User: What surface does the binder cover on this target, an OmpR/PhoB-type domain-containing protein from Nitrobacteraceae?

Target: MTELSKQELVVKVAALTATIEDMRRSMVLAASLPAGWRLTPKERDLFLALISNETVTKPMAMVILYGANQDGRETHSVDVFISRIRRKTEDHSVTIETINRTGYRLVDRLVWAKTLKLDTCVAH

Starting binder: SYDEAYEKLKSSSFRKMIEKAPKELRETYAELLEVAENAPGIDEKLEKALKKVMQLFIYVVYFYYFVFN

This is the structural model for those sequences.
Amino acid sequence: MTELSKQELVVKVAALTATIEDMRRSMVLAASLPAGWRLTPKERDLFLALISNETVTKPMAMVILYGANQDGRETHSVDVFISRIRRKTEDHSVTIETINRTGYRLVDRLVWAKTLKLDTCVAH
Amino acid sequence: SYDEAYEKLKSSSFRKMIEKAPKELRETYAELLEVAENAPGIDEKLEKALKKVMQLFIYVVYFYYFVFN
């Protein structure tokens, strides 16, 4: 049956959400960022998204920071997290560029991916 | 938007990434596509939740690529 009832769809969406969030948590736990940056968990999650995507849009950042449940939150929170990351990493040659009307990108993203990938390849 | 996330999931570039992905990601992709094809027009809250799940899955697949490639 290719058509699903509303109740079946609600259940499936909830199960998919949980499964995909578990995948995300497992993968980000495998990644290491320099301890001296002192990023909070949400800042770390957002920085890792900047490494893994050419551009992180504000809607995508909101999903990363708050998951599927974003009740009442405004996208300017993304700007605040970016500002905090910039401040904490300013002495380490990290440059996060604002893409007007789109979101943010990490300058030299692939260089950072290579540098930090050694820490993420450690067996667990 | 919903349509943008859905079209991204269906894009040939994304499908090629999924073909190389582990079984768990491929199975999750298949179920997500089935649900996404059946959800439009049923409930606004459901569509909003599903849009976010699609965006999250796209991010997870790209993050997997970053970690393992």
């Amino acid at each position: 049956m290719t058509e699903l009832s509303k109740q079946e769809l609600v259940v499936k969406v909830a199960a998919l959400t949980a499964t995909i969030e578990d995948m995300r948590r497992s993968m980000v736990l495998a990644a290491s960022l320099p301890a001296g940056w002192r990023l909070t968990p949400k800042e770390r999650d957002l920085f890792l998204a900047l490494i893994s995507n050419e551009t992180v849009t504000k809607p995508m950042a909101m999903v990363i920071l708050y998951g599927a449940n974003q009740d009442g939150r405004e996208t300017h929170s993304v700007d605040v997290f970016i500002s905090r990351i910039r401040r904490k990493t300013e002495d380490h040659s990290v440059t996060i560029e604002t893409i007007n009307r789109t979101g943010y990108r990490l300058v030299d993203r692939l260089v950072w991916a290579k540098t930090l990938k050694l820490d993420t390849c450690v067996a667990h | 938007s919903y349509d943008e996330a859905y079209e991204k999931l269906k894009s040939s570039s994304f499908r090629k990434m999924i073909e190389k992905a582990p079984k768990e990601l491929r199975e999750t992709y298949a179920e997500l596509l089935e649900v996404a094809e059946n959800a439009p027009g049923i409930d606004e809250k459901l569509e909003k939740a599903l849009k976010k799940v699609m965006q999250l899955f796209i991010y997870v697949v790209y993050f997997y690529y970053f970690v393992f490639n």

Model: It covers a largely nonpolar stripe along the target's first helix, from Leu9 to Met27 with Lys6 and Lys12 at its edge, and an adjoining surface that includes Ile51, Val63 and Ala113. The binder uses mainly helices 3 and 4. All structures and outcomes here are computed, not measured.

User: In the binder, Glu31 pairs with target Lys12, Leu56 touches Ile20, Glu21 and Val63, and Asn69's backbone hydrogen-bonds to Lys117. How do E31Y, L56K and N69D together affect complex formation?

Model: It is predicted to be disfavoured, so the starting design remains the reference. Tyr31 rests on Lys12 without a salt bridge, Lys56 pairs with Glu21 but leaves Val63, and Asp69 has no steady contact. The new charge pair may not repay those losses.

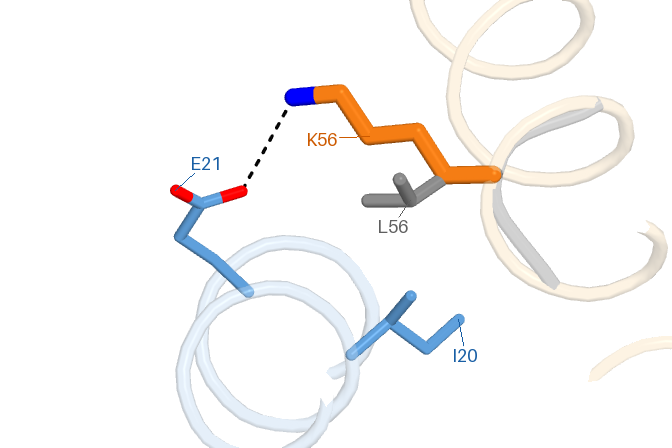
L56K beside target Ile20 and Glu21, with the old side chain gray, the new one orange and target residues blue. Dashes in these pictures mark polar contacts in a single prediction; only those that persist from model to model count as bonds in the text.

User: Binder Leu46 lies on target Leu9, Val10 and Val13, Ala49 grazes Val13, and Lys52 meets Val63 and Ala68. How do L46F, A49E and K52H change the thermodynamic favourability of binding?

Model: It goes up in the prediction, and this variant becomes the reference. Phe46 covers the same nonpolar patch, Glu49 settles against Val13, and His52 adds Gln70 and a hydrogen bond to Ala68's backbone. Fuller packing and that bond may both help, though this variant cannot separate them.

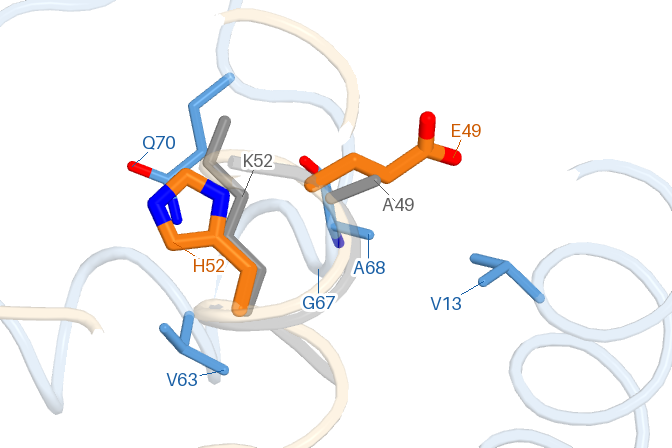
K52H and A49E with target Val13, Val63, Gly67, Ala68 and Gln70.

User: Binder Asn38 touches target Leu9. Is the N38Q variant tighter or looser?

Model: Neither; predicted affinity about matches the reference, which keeps Asn38. The longer glutamine also reaches Glu3 and hydrogen-bonds to the backbone of Thr2 and Leu4. Bonds to a chain end probably offer little over bonds to water.

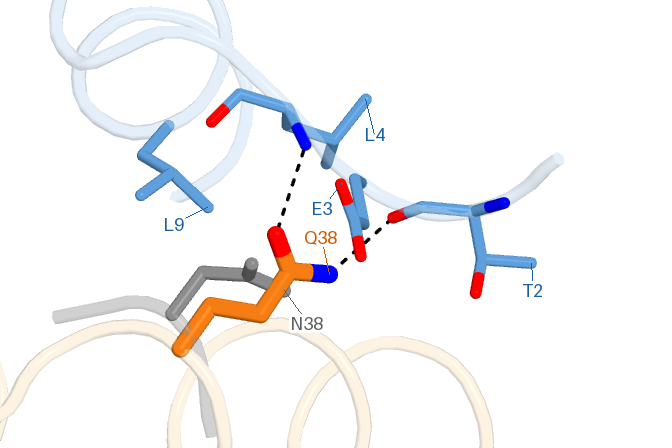
N38Q with target Thr2, Glu3, Leu4 and Leu9.

User: Binder Glu24 and Leu25 lean on target Met23, while Glu31 meets Lys12 and Leu16. What happens with E24K, L25H and E31P?

Model: Modelled binding gets much weaker, and the variant is dropped. Lys24 and His25 still touch Met23, but Pro31 loses the salt bridge and only brushes Leu16. Proline lacks the backbone NH that a helix needs and may distort helix 3, although the other mutations could contribute.

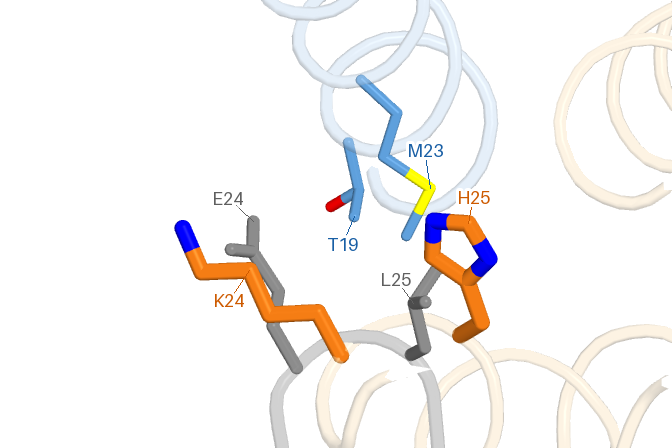
E24K and L25H near target Thr19 and Met23.

User: What does L25M alone, at that contact with target Met23, do to complex formation?

Model: It is predicted to be favoured, and Met25 joins the reference. Its partner is still Met23, so the contacts don't explain the gain. A flexible, unbranched side chain may simply fit better.

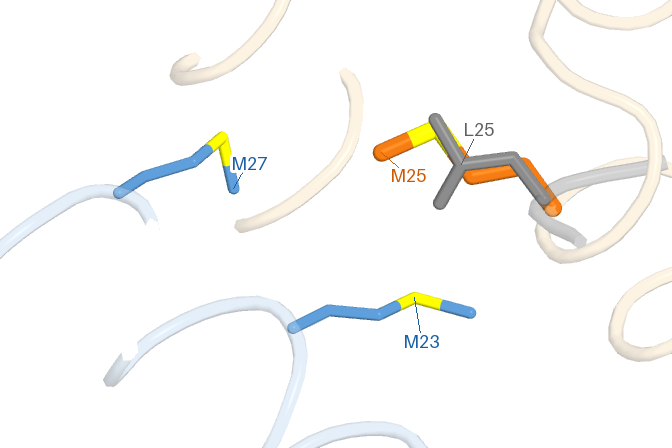
L25M near target Met23 and Met27.

User: Binder Val67, late in helix 4, hardly reaches target Leu118 and Thr120. How does V67F affect favourability?

Model: Computed favourability rises, so Phe67 is carried forward. The ring lies against Ile51, Ser52 and Lys117, apparently covering surface that valine is too short to reach. Nearby, binder Phe66 gains a backbone hydrogen bond to Lys117, and Phe68 meets target Ala30.

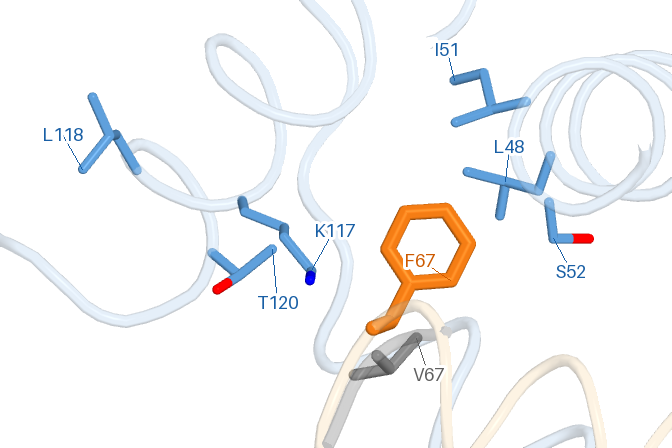
V67F with target Leu48, Ile51, Ser52, Lys117, Leu118 and Thr120.

User: Binder Glu31 has its salt bridge to target Lys12 and touches Leu16. Is E31Q tighter or looser?

Model: Predicted affinity is about the same, and Glu31 stays. Gln31 keeps Leu16 but gives up the salt bridge, which suggests that this charge pair contributes little.

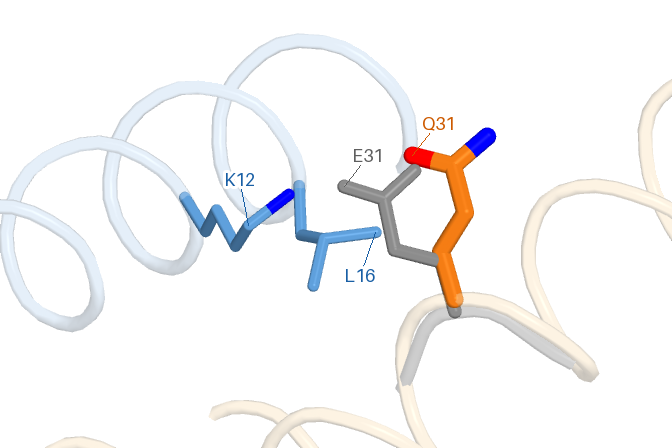
E31Q beside target Lys12 and Leu16.

User: Binder Phe66 sits among target Ile51, Ser52, Leu110 and Ala113, its backbone bonded to Lys117. What if we go with F66T?

Model: Binding is expected to weaken greatly, so Phe66 is kept. Thr66 reaches only Ser52, and neighbouring Phe67 loses Ser52 and Lys117. A small polar side chain probably leaves this mostly hydrophobic pocket unfilled.

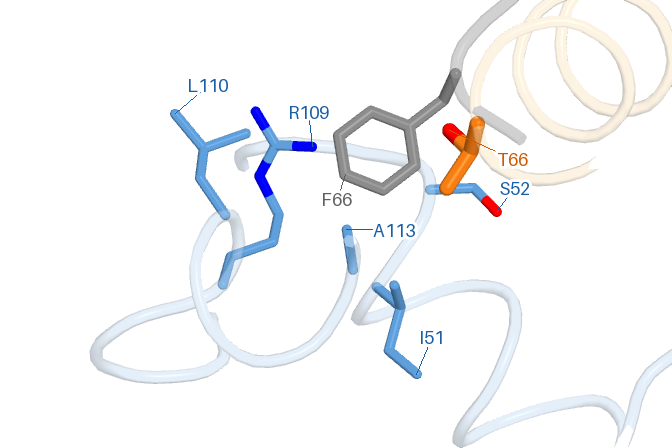
F66T with target Ile51, Ser52, Arg109, Leu110 and Ala113.

User: Binder Asp43 pairs with target Lys6, Val60 contacts Ile20, Met23, Arg24 and Met27, and Phe66 occupies its pocket. What do D43S, V60A and F66Y do to complex formation?

Model: It is predicted to be strongly disfavoured, and the reference stands. Ser43 has no steady partner, Ala60 only skims Arg24 and Met27, and Tyr66 keeps most of the pocket but loses Leu110. The missing charge pair and a gap at position 60 are plausible causes, so tyrosine itself cannot be judged.

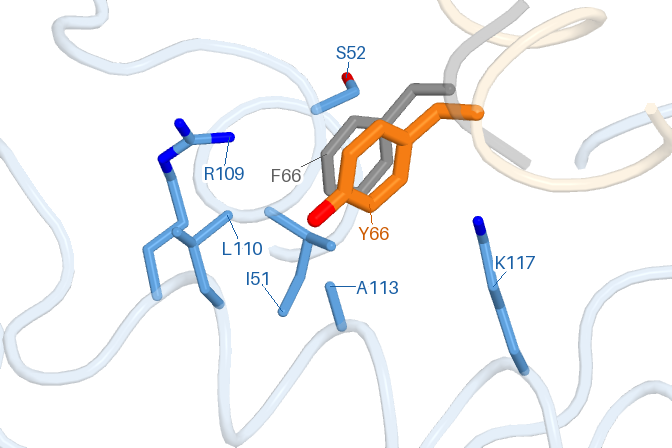
F66Y with target Ile51, Ser52, Arg109, Leu110, Ala113 and Lys117.

User: Binder Gln55 touches target Val63, Phe57 touches Ile20, and Phe67 covers Ile51, Ser52 and Lys117. How does favourability respond to Q55I, F57W and F67D?

Model: It goes down in the prediction, and none is kept. Ile55 adds Met60 and Trp57 adds Met23, but Asp67 leaves the ring's site and merely grazes Leu118, Asp119 and Cys121. Losing that aromatic packing probably outweighs the additions.

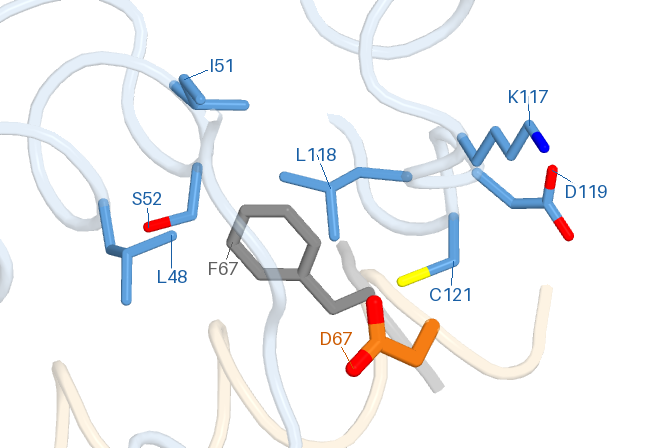
F67D with target Leu48, Ile51, Ser52, Lys117, Leu118, Asp119 and Cys121.

User: With binder Phe66 spanning the pocket from target Ile51 to Ala113, is F66V tighter or looser?

Model: It is predicted to be looser, so Phe66 remains. Like threonine, valine contacts only Ser52, though the penalty is smaller. Being nonpolar seems insufficient without the size to reach Ile51, Leu110 and Ala113.

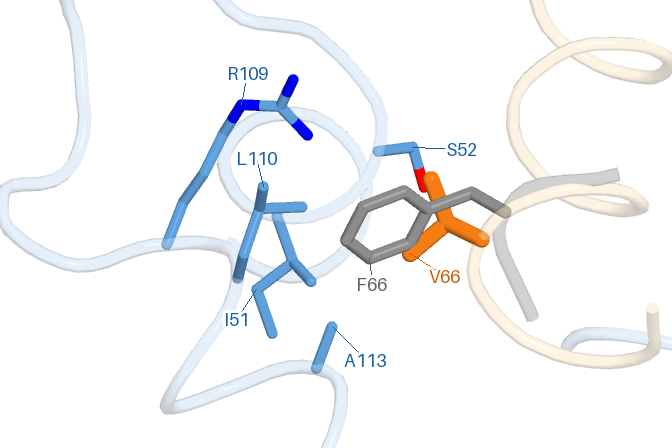
F66V with target Ile51, Ser52, Arg109, Leu110 and Ala113.

User: Binder Tyr59 lies against target Arg24, Ala49, Met60 and Ile64, Phe63 against Met27 and Leu48, and Phe67 against Ile51, Ser52 and Lys117. What happens with Y59F, F63Y and F67Q?

Model: Modelled binding becomes far weaker, and the variant is set aside. Phe59 keeps the same partners, and Tyr63 adds Val28 and Ser52. Gln67 trades the ring's packing for a hydrogen bond to Met27's backbone, while binder Phe68 loses Met27 and Ala30. That trade is a likely cost, but the hydroxyl changes may matter too.

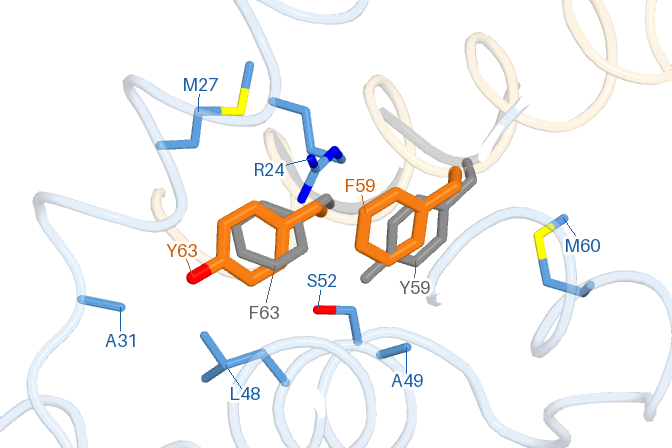
Y59F and F63Y with target Arg24, Met27, Ala31, Leu48, Ala49, Ser52 and Met60.

User: Binder His52 contacts target Val63, Ala68 and Gln70. How does the reversion H52K affect complex formation?

Model: It is predicted to be strongly disfavoured, so His52 stays. Lysine now retains only Gln70 and lacks the hydrogen bond to Ala68's backbone. This isolates histidine's contribution: its compact ring seems able to pack and donate a hydrogen bond at once.

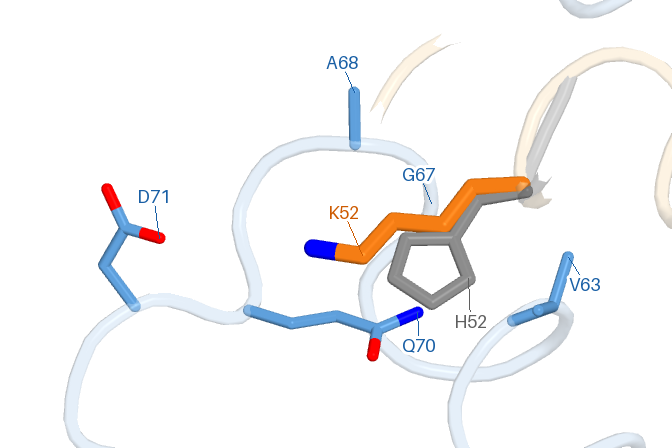
H52K with target Val63, Gly67, Ala68, Gln70 and Asp71.

User: Binder Leu56 sits between target Ile20, Glu21 and Val63. What does L56Q do to favourability?

Model: Computed favourability falls sharply, and Leu56 is retained. Gln56 still touches Ile20 and Val63 and hydrogen-bonds to Glu21, but binder Met25 loses Met23 and Val60 loses Ile20. Burying an amide between nonpolar residues probably costs more than the bond returns.

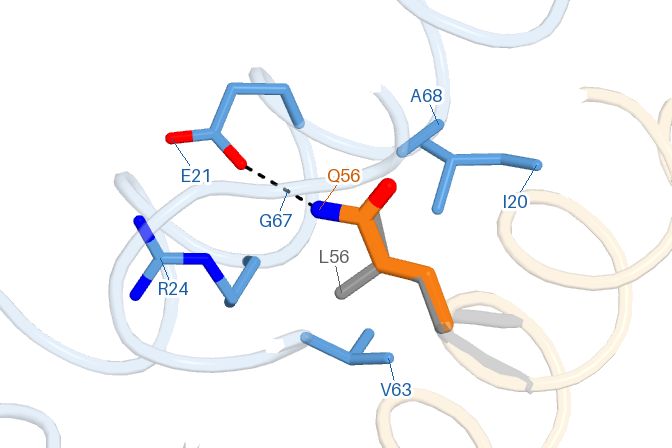
L56Q with target Ile20, Glu21, Arg24, Val63, Gly67 and Ala68.

User: Binder Ile42, in the loop, touches target Lys6 and Leu9, while Leu56 and Phe66 sit as before. Is the I42V, L56F and F66H variant tighter or looser?

Model: It is predicted to be much looser and is not adopted. Val42 loses Leu9, Phe56 adds Arg24, and His66 keeps only Ser52. The vacated pocket resembles the threonine and valine results, but shortening at 42 or crowding at 56 could share the blame.

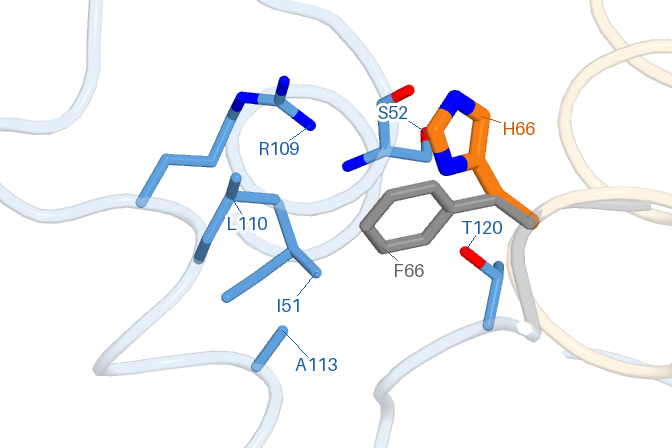
F66H with target Ile51, Ser52, Arg109, Leu110, Ala113 and Thr120.

User: Binder Leu32 touches target Leu16, Val35 touches Leu9, Lys12 and Leu16, and Tyr59 lies between Arg24 and Ile64. What if we go with L32I, V35I and Y59F?

Model: Binding is expected to be much weaker, so the reference is unchanged. Ile32 and Phe59 keep their partners, but Ile35 loses Leu16, and binder Glu34 and Asn38 leave Leu4 and Leu9. Helix 3 may sit less well, or the tyrosine hydroxyl may matter; these modest contact changes don't fully explain the drop.

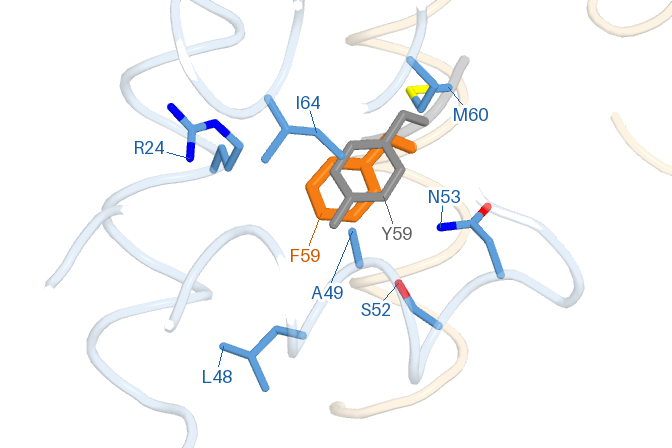
Y59F with target Arg24, Leu48, Ala49, Ser52, Asn53, Met60 and Ile64.

User: Binder Asp43 forms a salt bridge from the loop to target Lys6. What does D43K do to complex formation?

Model: It is predicted to be strongly disfavoured, and Asp43 stays. Lys43, like serine earlier, finds no steady contact. The salt bridge is gone, and the like charges probably repel.

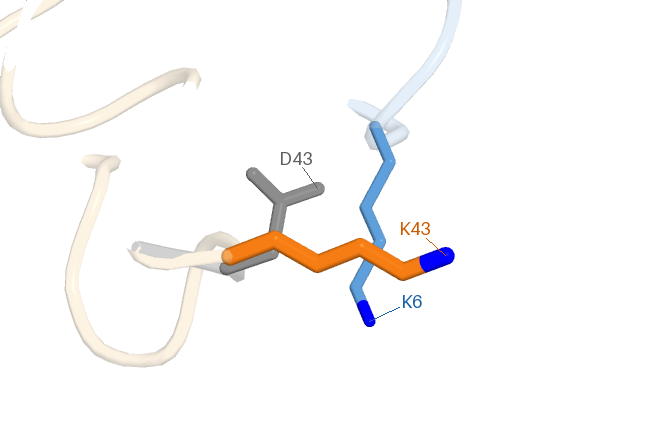
D43K near target Lys6.

User: Which design comes out best overall?

Model: The one carrying L25M, L46F, A49E, K52H and V67F. Its modelled interface is confident, and it is predicted to bind far better than the start.

Final binder: SYDEAYEKLKSSSFRKMIEKAPKEMRETYAELLEVAENAPGIDEKFEKELKHVMQLFIYVVYFYYFFFN

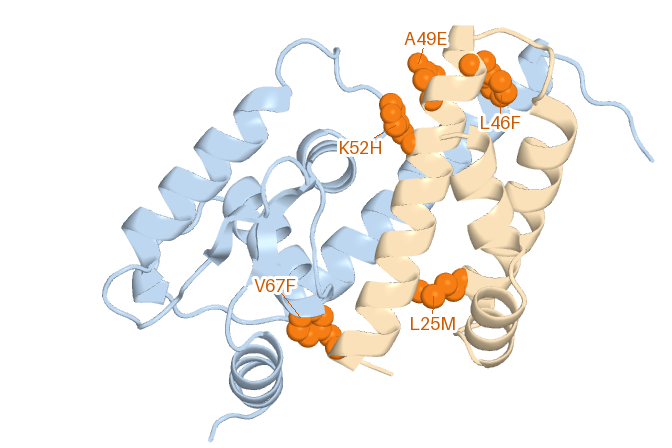
The whole final complex, with the target pale blue, the binder pale orange and side chains that differ from the start as orange spheres.

User: What does this target want from a binder?

Model: The predictions favour a nonpolar helix 4 face with phenylalanines at binder positions 66 and 67, covering the target's surface around Ile51, Ala113 and Lys117. They also favour leucine at 56 between Ile20 and Val63, histidine at 52 by Ala68's backbone, aspartate at 43 facing Lys6, and methionine at 25 against Met23. Binder Val35, Phe46, Tyr59, Val60 and Phe63 supply further packing, though they change only alongside other mutations.

The predictions argue against small side chains at 66, polar ones at 56 and probably 67, lysine at 43 or 52, and possibly proline within helix 3. Glutamine is tolerated at 31 and 38, where polar contacts appear to count for little. Where a new hydrogen bond or salt bridge comes at the expense of a hydrophobic side chain, the predictions favour keeping the packing.